# Mutating a minibinder against a BetI-type repressor domain

The target is a BetI-type transcriptional repressor C-terminal domain-containing protein from Ktedonobacteria.

Target sequence: MNSSPPPLSLSITYKQAQRLTHYIQIFRRFAWENIEPTAERNAELRALQALHGRIMSKMDQHNESITLSIMPDERLAMKMMISHVLGRYQVSAATRERTLAIADLTALKSFLDGN

Starting minibinder sequence: MSSLDDFLLDPDEDETEEEREARIDAWFRLELKMYRIQKKLGGNATEEELRAQVKAAIAEEYPDPELRAKVEEMVFGGITDEDFLDMQAVVAAQ

Co-folded model of the target and the binder:
Amino acid sequence: MNSSPPPLSLSITYKQAQRLTHYIQIFRRFAWENIEPTAERNAELRALQALHGRIMSKMDQHNESITLSIMPDERLAMKMMISHVLGRYQVSAATRERTLAIADLTALKSFLDGN
Amino acid sequence: MSSLDDFLLDPDEDETEEEREARIDAWFRLELKMYRIQKKLGGNATEEELRAQVKAAIAEEYPDPELRAKVEEMVFGGITDEDFLDMQAVVAAQ
Repeated sequence: MNSSPPPLSLSITYKQAQRLTHYIQIFRRFAWENIEPTAERNAELRALQALHGRIMSKMDQHNESITLSIMPDERLAMKMMISHVLGRYQVSAATRERTLAIADLTALKSFLDGN
Repeated sequence: MSSLDDFLLDPDEDETEEEREARIDAWFRLELKMYRIQKKLGGNATEEELRAQVKAAIAEEYPDPELRAKVEEMVFGGITDEDFLDMQAVVAAQ
């Protein structure tokens, strides 16, 4: 019975997908510039780049809603991304973008933790 | 702290909220344009061809010279060349 968890299915709007690509790139740039280039770091960056590419592909082909299949290695990388990016927004200036980002990242964290 | 963090998160003191939203919206449009450039060119593009088309896309979305230069530095600094080539390989494998 205790097999690996299945990929998660995440359904989001086009605008939420746009913002998610933004959060991925913030963390990937941070990690590239600030974390030692170990095999572990590189694996996390590759997982997020694969997810980013799939999001971009779906945005290019679909205008209103997007369904993503989140792979197990992507879940781990996403949790690290969320931790960093949420922390950055929590200390940034109060803007509409900050409000949306905190809501997005908090909801995504709850989704990943609950599944 | 990454330069993309600074560009997207930290407001300019002289910038209105409307101007900030436009700057961020332009970034989203640019990302999609860069994806489409990489997809269209495939794995056969030289780095020179890719950079030229991406530079043109940046100029289209950021006509202000100061912002344009900042965005060019972010896109072409460090990680970006490797990411463009990796993304093309992923797209081509589809």

All structures and binding outcomes here are computed predictions, not measurements.

## Round 1

What does D6S, in the binder's first helix, do to predicted binding?

Result: Predicted binding is essentially unchanged. Binder Asp6 only grazes target Arg88, and serine finds no steady partner, so this side chain appears to contribute little. Elsewhere, binder Trp27 and Val90 gain contacts while Ser2 and Asp10 lose some. The starting design remains the current lead.

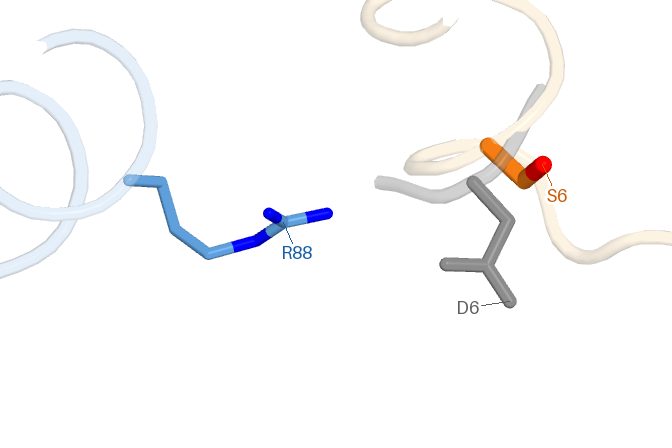
D6S beside target Arg88, with the old side chain gray, the new one orange and target residues blue. In every panel, a dashed line is a polar contact in that particular model; the discussion ignores those that don't recur across predictions.

## Round 2

How does the binder fare with D10E+I79L, both in loops?

Result: There is no clear change in predicted binding, and the pair is not kept. At binder position 10, the longer glutamate trades a salt bridge with target Arg88 for glancing contacts. Leucine at 79 keeps isoleucine's contact with target Trp32 but lets go of Arg29. Both mutations preserve the side chain's chemistry, which may be why they are tolerated.

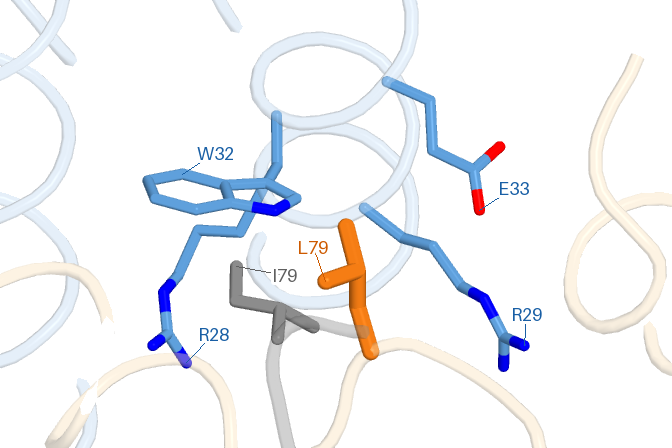
I79L with target Arg28, Arg29, Trp32 and Glu33.

## Round 3

What follows from D6T+K39D, in the first and second helices?

Result: Predicted binding is reduced, so the current lead stays. The variant cannot be placed reliably, leaving its contacts unknown. Binder Asp6 only brushes target Arg88, whereas Lys39 forms a salt bridge with target Asp60. Reversing that charge could create repulsion and is the likelier cause, though threonine is not tested alone.

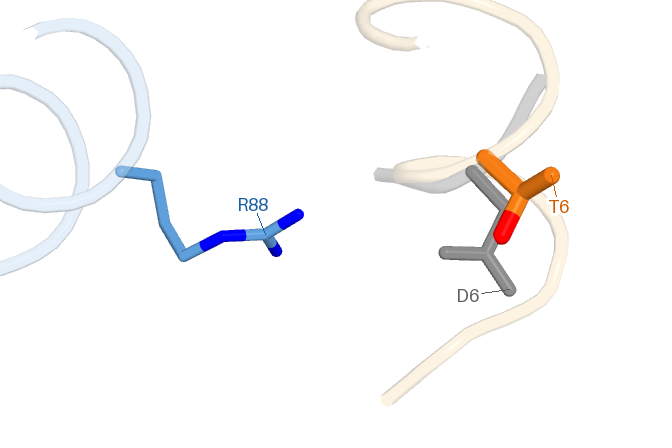
D6T near target Arg88.

## Round 4

How does R20T, in the second helix, affect the prediction?

Result: Predicted binding stays about level, and the mutation is not adopted. Binder Arg20 forms a salt bridge with target Glu97, which the short, neutral threonine scarcely reaches. That charge pair seems dispensable in this design.

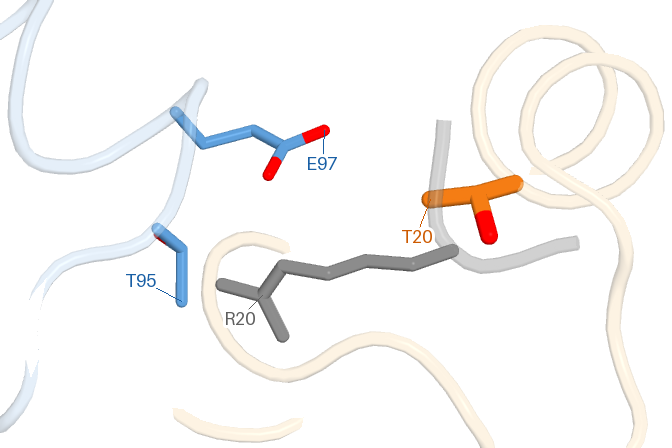
R20T with target Thr95 and Glu97.

## Round 5

What happens with D5E+E82Q, in the first and fifth helices?

Result: Predicted binding is improved, and this becomes the current lead. Glutamate at binder position 5 keeps aspartate's salt bridge with target Arg88, while its extra length lets it rest against Ile26 and Tyr89 and hydrogen-bond to Tyr89. Binder position 82 touches target Trp32 both before and after losing its charge.

Elsewhere, binder Thr80 gains a hydrogen bond to target Arg29, and binder Asp10 loses its bridge to Arg88. The longer reach at position 5 is a plausible explanation, but the two mutations cannot be separated.

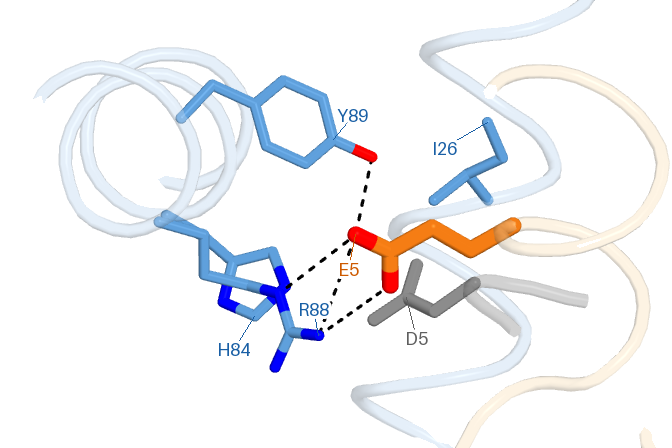
D5E among target Ile26, His84, Arg88 and Tyr89.

## Round 6

What is the effect of E31D, which shortens an acidic side chain in the second helix?

Result: The model predicts stronger binding, and E31D joins the current lead. Binder Glu31 hydrogen-bonds to target His52. Aspartate keeps that bond, adds one to target Gln25, and sits against that glutamine and Met56.

Binder Tyr35 also meets target Gly53, and the backbones of binder Val75 and Gly77 bond to target Arg29, although a few other contacts go. The shorter acid may fit this polar site more snugly and let its neighbors settle.

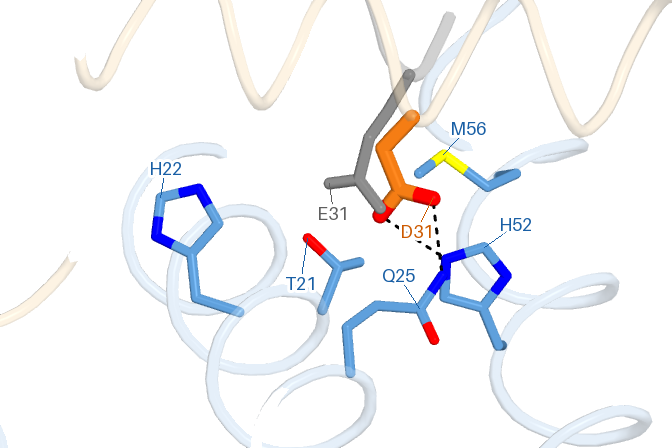
E31D with target Thr21, His22, Gln25, His52 and Met56.

## Round 7

Where does D25K+I79M, in the second helix and a later loop, leave the design?

Result: Predicted binding is weaker, and the pair is discarded. Binder Asp25 lightly touches target Gln18, while lysine holds no steady contact. Methionine at binder position 79 lies against target Trp32 as isoleucine does. These small differences do not explain the decline or show which mutation causes it.

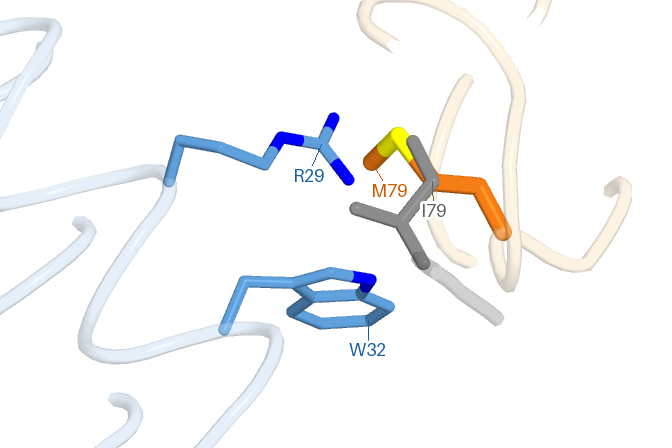
I79M beside target Arg29 and Trp32.

## Round 8

How does the interface respond to L9N+V90Q, in the first and fifth helices?

Result: Predicted binding is sharply reduced, so neither is kept. Binder Leu9 nestles against target Ile26, Tyr89 and Glu97, with a backbone hydrogen bond to Thr95. Asparagine retains only Tyr89, to which it hydrogen-bonds. Binder Val90 rests on target Arg46, Gln49 and Ala50, whereas glutamine merely skims the last two.

Binder Phe28 also leaves target Met56 and Met59. A new hydrogen bond apparently cannot repay the lost nonpolar packing, though each mutation's share is unknown.

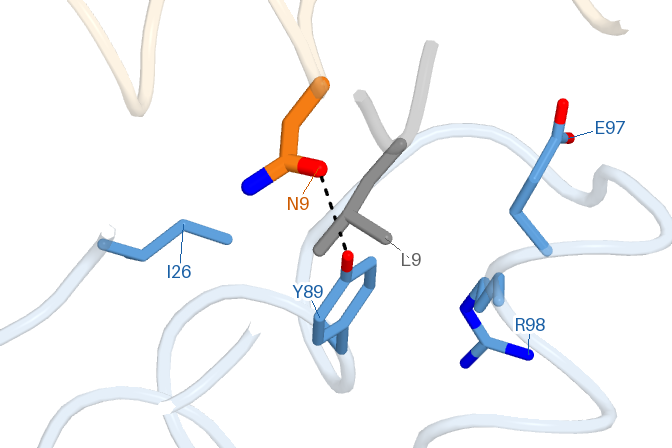
L9N with target Ile26, Tyr89, Glu97 and Arg98.

## Round 9

What comes of D31G+Q94K, in the second helix and at the C-terminus?

Result: The pair gives weaker predicted binding and is set aside. Glycine at binder position 31 gives up the hydrogen bonds to target Gln25 and His52 and only grazes Met56. It may also loosen the helix. Binder Gln94 hydrogen-bonds to the backbone of target Ala50, while lysine finds no lasting partner. Either loss could matter.

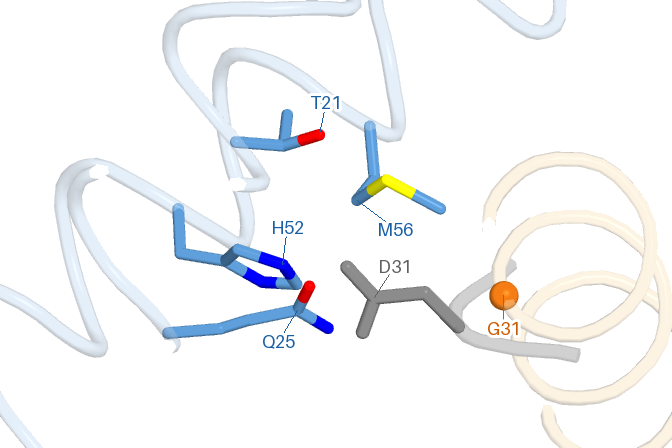
D31G with target Thr21, Gln25, His52 and Met56.

## Round 10

How does D31E+M87Q, in the second and fifth helices, compare with the current lead?

Result: Predicted binding is reduced, and the current lead stands. Glutamate at binder position 31 still reaches target Gln25 and Met56 but misses the bond to His52. Binder Met87 lies against target Trp32, a contact the more polar glutamine does not hold. The outcome agrees with the preference for aspartate in round 6, although M87Q may contribute.

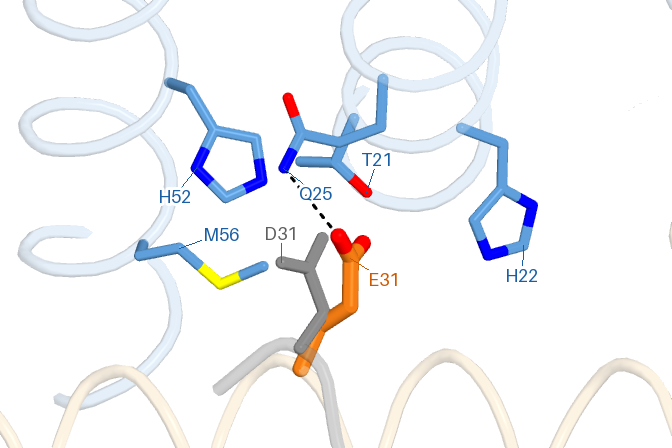
D31E with target Thr21, His22, Gln25, His52 and Met56.

## Round 11

What do the aromatic substitutions E5F+F76Y, in the first and fourth helices, do?

Result: Binding is predicted to be weaker, so both are dropped. In the current lead, binder Glu5 forms salt bridges with target Arg88 and Arg98. Phenylalanine keeps the packing with Ile26 and Arg88 and adds Tyr89, but has no charge to offer. Binder Phe76 brushes target Arg29, while tyrosine has no steady contact, and the neighboring Val75 and Gly77 lose their backbone bonds to that arginine. Either set of lost polar contacts could be responsible.

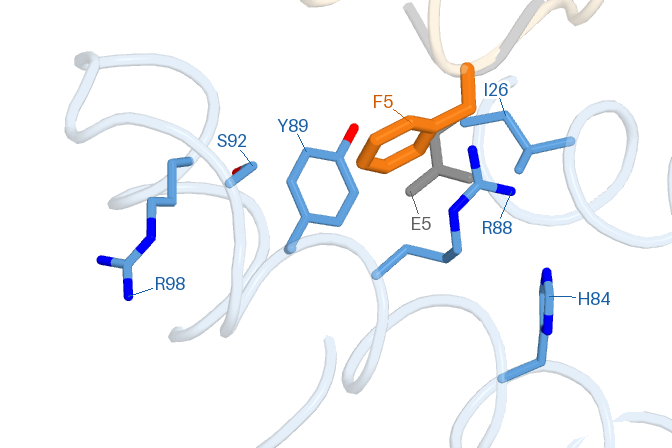
E5F with target Ile26, His84, Arg88, Tyr89 and Arg98.

## Round 12

What does adding a hydroxyl through F28Y, in the second helix, change?

Result: It reduces predicted binding and is not carried forward. Binder Phe28 sits against target Gln18, Met56 and Met59. Tyrosine keeps Gln18 and hydrogen-bonds to His22, but leaves both methionines. Since this is a single mutation, it suggests that a nonpolar ring on the methionines is worth more than the added bond.

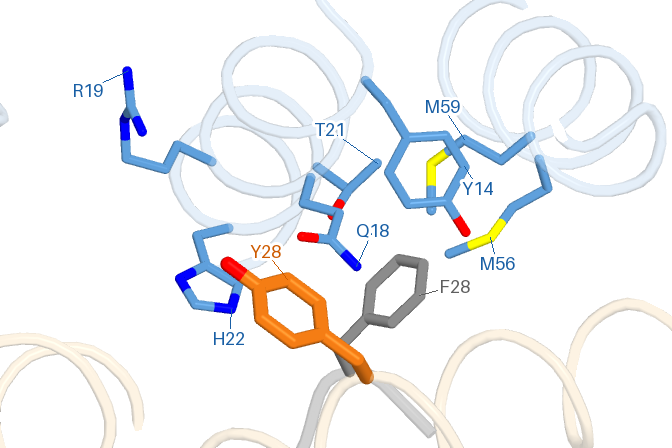
F28Y with target Gln18, His22, Met56 and Met59.

## Round 13

What is predicted for D25Q+G78D, in the second helix and the loop after the fourth?

Result: Predicted binding is stronger, making this the current lead. Glutamine at binder position 25 turns a faint contact with target Gln18 into a hydrogen bond. Binder Gly78 only skims target Arg29 and Trp32, whereas aspartate rests against Trp32 and Glu33, despite sharing the latter's negative charge.

Binder Ser3 also gains a hydrogen bond to target Glu33, and binder Asp86 a salt bridge with target Arg46. These additions may outweigh the repulsion, but neither mutation can be credited alone.

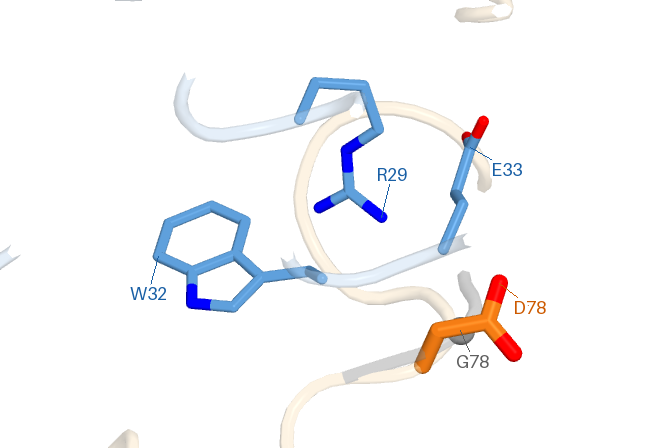
G78D beside target Arg29, Trp32 and Glu33.

## Round 14

How does S2Y, near the binder's N-terminus, turn out?

Result: Predicted binding is much weaker, and serine stays. Binder Ser2 hydrogen-bonds to the backbone of target Ile26 and tucks against Phe30. Tyrosine makes no steady contact, and the binder shifts. Its first helix gains contacts with target His84 and Arg88, but binder Ser3 loses target Glu33 and binder Leu4 loses target Ile26. The ring is probably too bulky for serine's place.

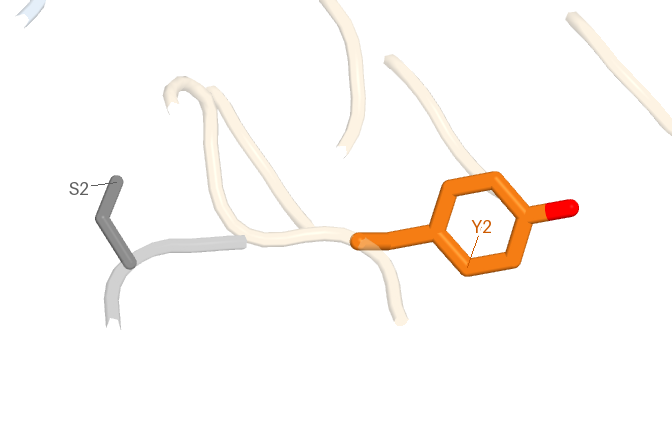
S2Y, with the old binder laid onto the new pose.

## Round 15

What happens when Q25D+D78S alters the second helix and the loop after the fourth?

Result: A large reduction in predicted binding follows, so the current lead is retained. Aspartate at binder position 25 swaps the hydrogen bond to target Gln18 for a salt bridge with Lys15. Serine at binder position 78 touches target Arg29 instead of Trp32 and Glu33. Binder Ser2, Ser3 and Leu4 also lose contacts.

Gaining a salt bridge and removing a like-charge pairing look attractive, but apparently do not offset these losses. Again the two positions change together.

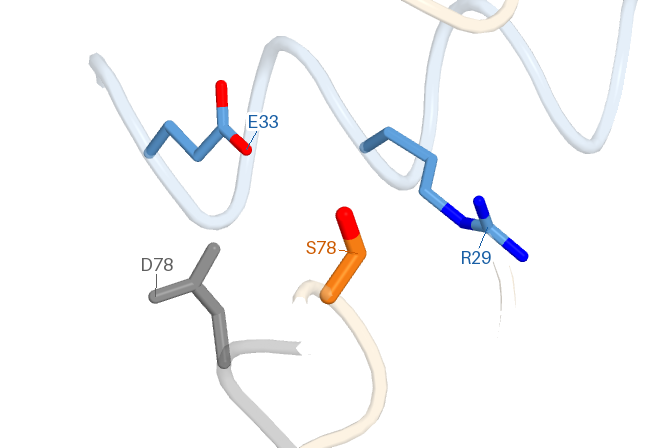
D78S near target Arg29 and Glu33, with the old binder laid onto the new pose.

## Round 16

What is the outcome of F28A+V90I, in the second and fifth helices?

Result: Predicted binding is greatly reduced, and the pair is rejected. Alanine at binder position 28 still touches target Gln18 but cannot reach Met56 or Met59. Isoleucine at binder position 90, although larger than valine, loses target Ala50 and only grazes Arg46 and Gln49. Leaving the methionines echoes round 12, but a poorer fit at 90 may add to the cost.

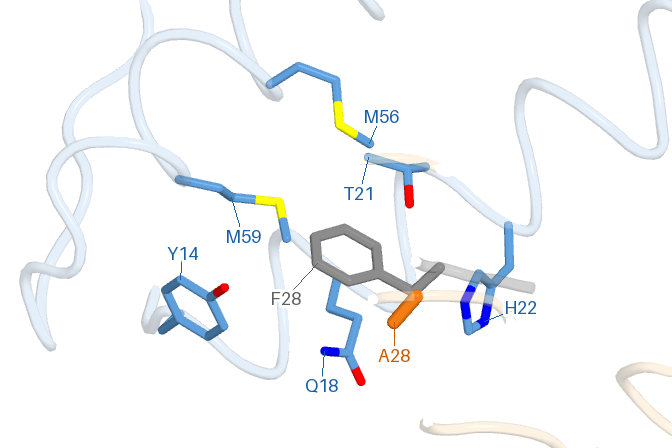
F28A with target Tyr14, Gln18, Met56 and Met59.

## Round 17

How do L4V+R36K, in the first and second helices, affect the design?

Result: The prediction is for weaker binding, so neither is adopted. Valine at binder position 4 touches target Gln25, Ile26 and Arg29 just as leucine does, and lysine at 36 preserves arginine's salt bridge with target Asp60. The direct contacts therefore do not explain the result. Binder Ser3, Leu8 and Pro11 lose contacts, which may mean the first helix sits less well.

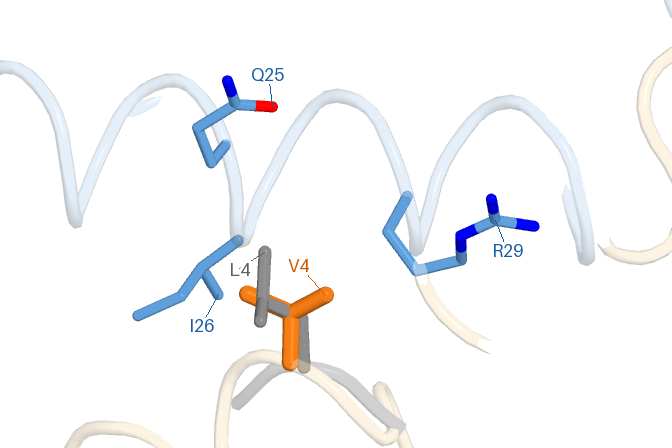
L4V against target Gln25, Ile26 and Arg29.

## Round 18

What does L8A+Y35E, also in the first and second helices, produce?

Result: Predicted binding is far weaker, and the current lead remains. No trustworthy pose emerges, so only the original contacts can be read. Binder Leu8 lies against target His22 and Ile26, while binder Tyr35 covers target Gly53, Met56 and Ser57. Shrinking one and charging the other probably removes packing from both helices.

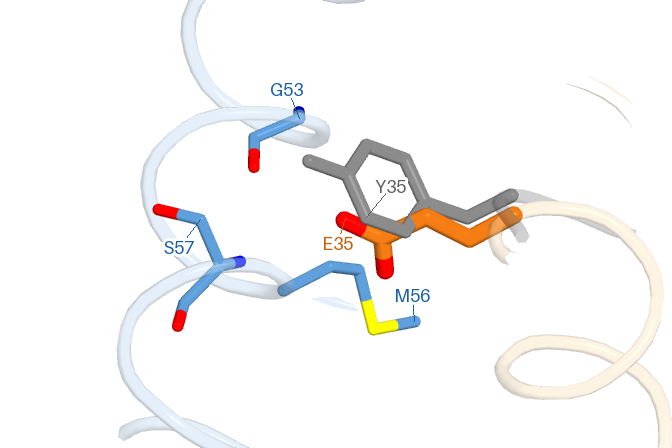
Y35E near target Gly53, Met56 and Ser57, with the variant laid onto the earlier design's pose.

## Round 19

What difference does V91A, in the fifth helix, make?

Result: Predicted binding is markedly reduced, and valine is retained. Binder Val91 only brushes target Gln49, and alanine has no steady contact, a difference too small to explain the drop. The distant binder residues Ser2, Ser3 and Leu4 lose contacts, so valine may support the binder's shape or placement indirectly.

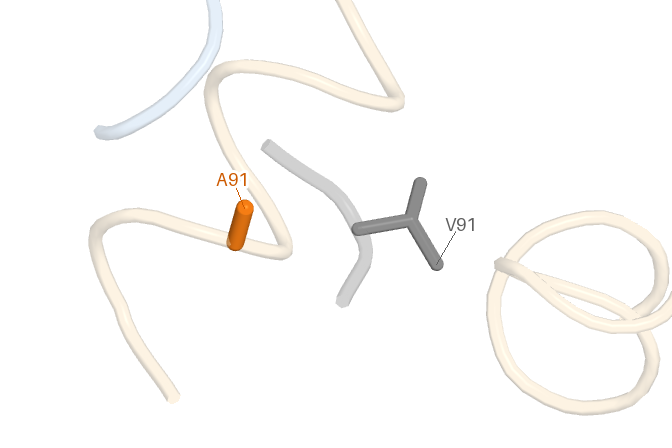
V91A, with the old binder laid onto the new pose.

## The final design and what the target favors

The best design comes from round 13 and carries D5E+D25Q+E31D+G78D+E82Q. Its predicted binding is much stronger than the starting design's, and its interface is modelled with confidence.

Final sequence: MSSLEDFLLDPDEDETEEEREARIQAWFRLDLKMYRIQKKLGGNATEEELRAQVKAAIAEEYPDPELRAKVEEMVFGDITDQDFLDMQAVVAAQ

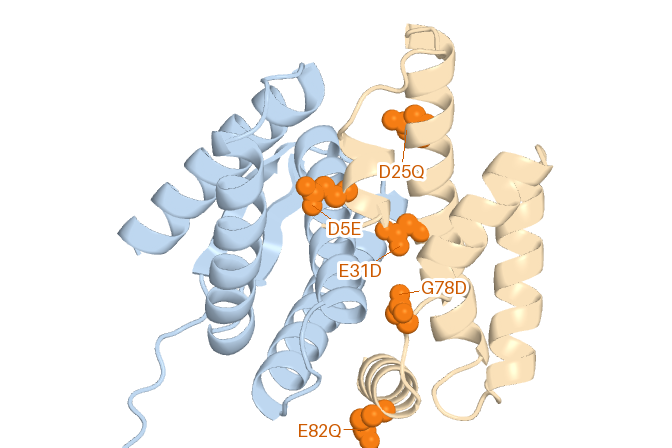
The final complex, with the target pale blue, the binder pale orange and side chains that differ from the start as orange spheres.

In the binder's second helix, the predictions favor phenylalanine at 28 against target Met56 and Met59, and aspartate at 31 between target Gln25 and His52. Both preferences rest on single mutations. Binder Leu32 and Tyr35 add packing around target Met56, and binder Arg36 pairs with target Asp60.

At the N-terminus, the predictions favor a small polar residue such as serine at binder position 2, with leucines at 4, 8 and 9 around target Ile26. Further along, binder Ile79 and Met87 supply nonpolar contact with target Trp32, the backbone of binder residues 74, 75 and 77 holds target Arg29, and binder Val90 fits beside target Gln49 and Ala50. Valine is preferred to alanine at 91 despite its minimal contact. Binder Glu5, Gln25, Asp78 and Gln82 are favored as parts of pairs, with their separate value unresolved.

The predictions argue against bulk at binder position 2, a hydroxyl on the ring at 28 and a longer acid at 31. Paired mutations also caution against an acid at 39 and against shrinking the nonpolar contact residues or making them polar. A new hydrogen bond or salt bridge is not expected to help if existing packing is lost to make it.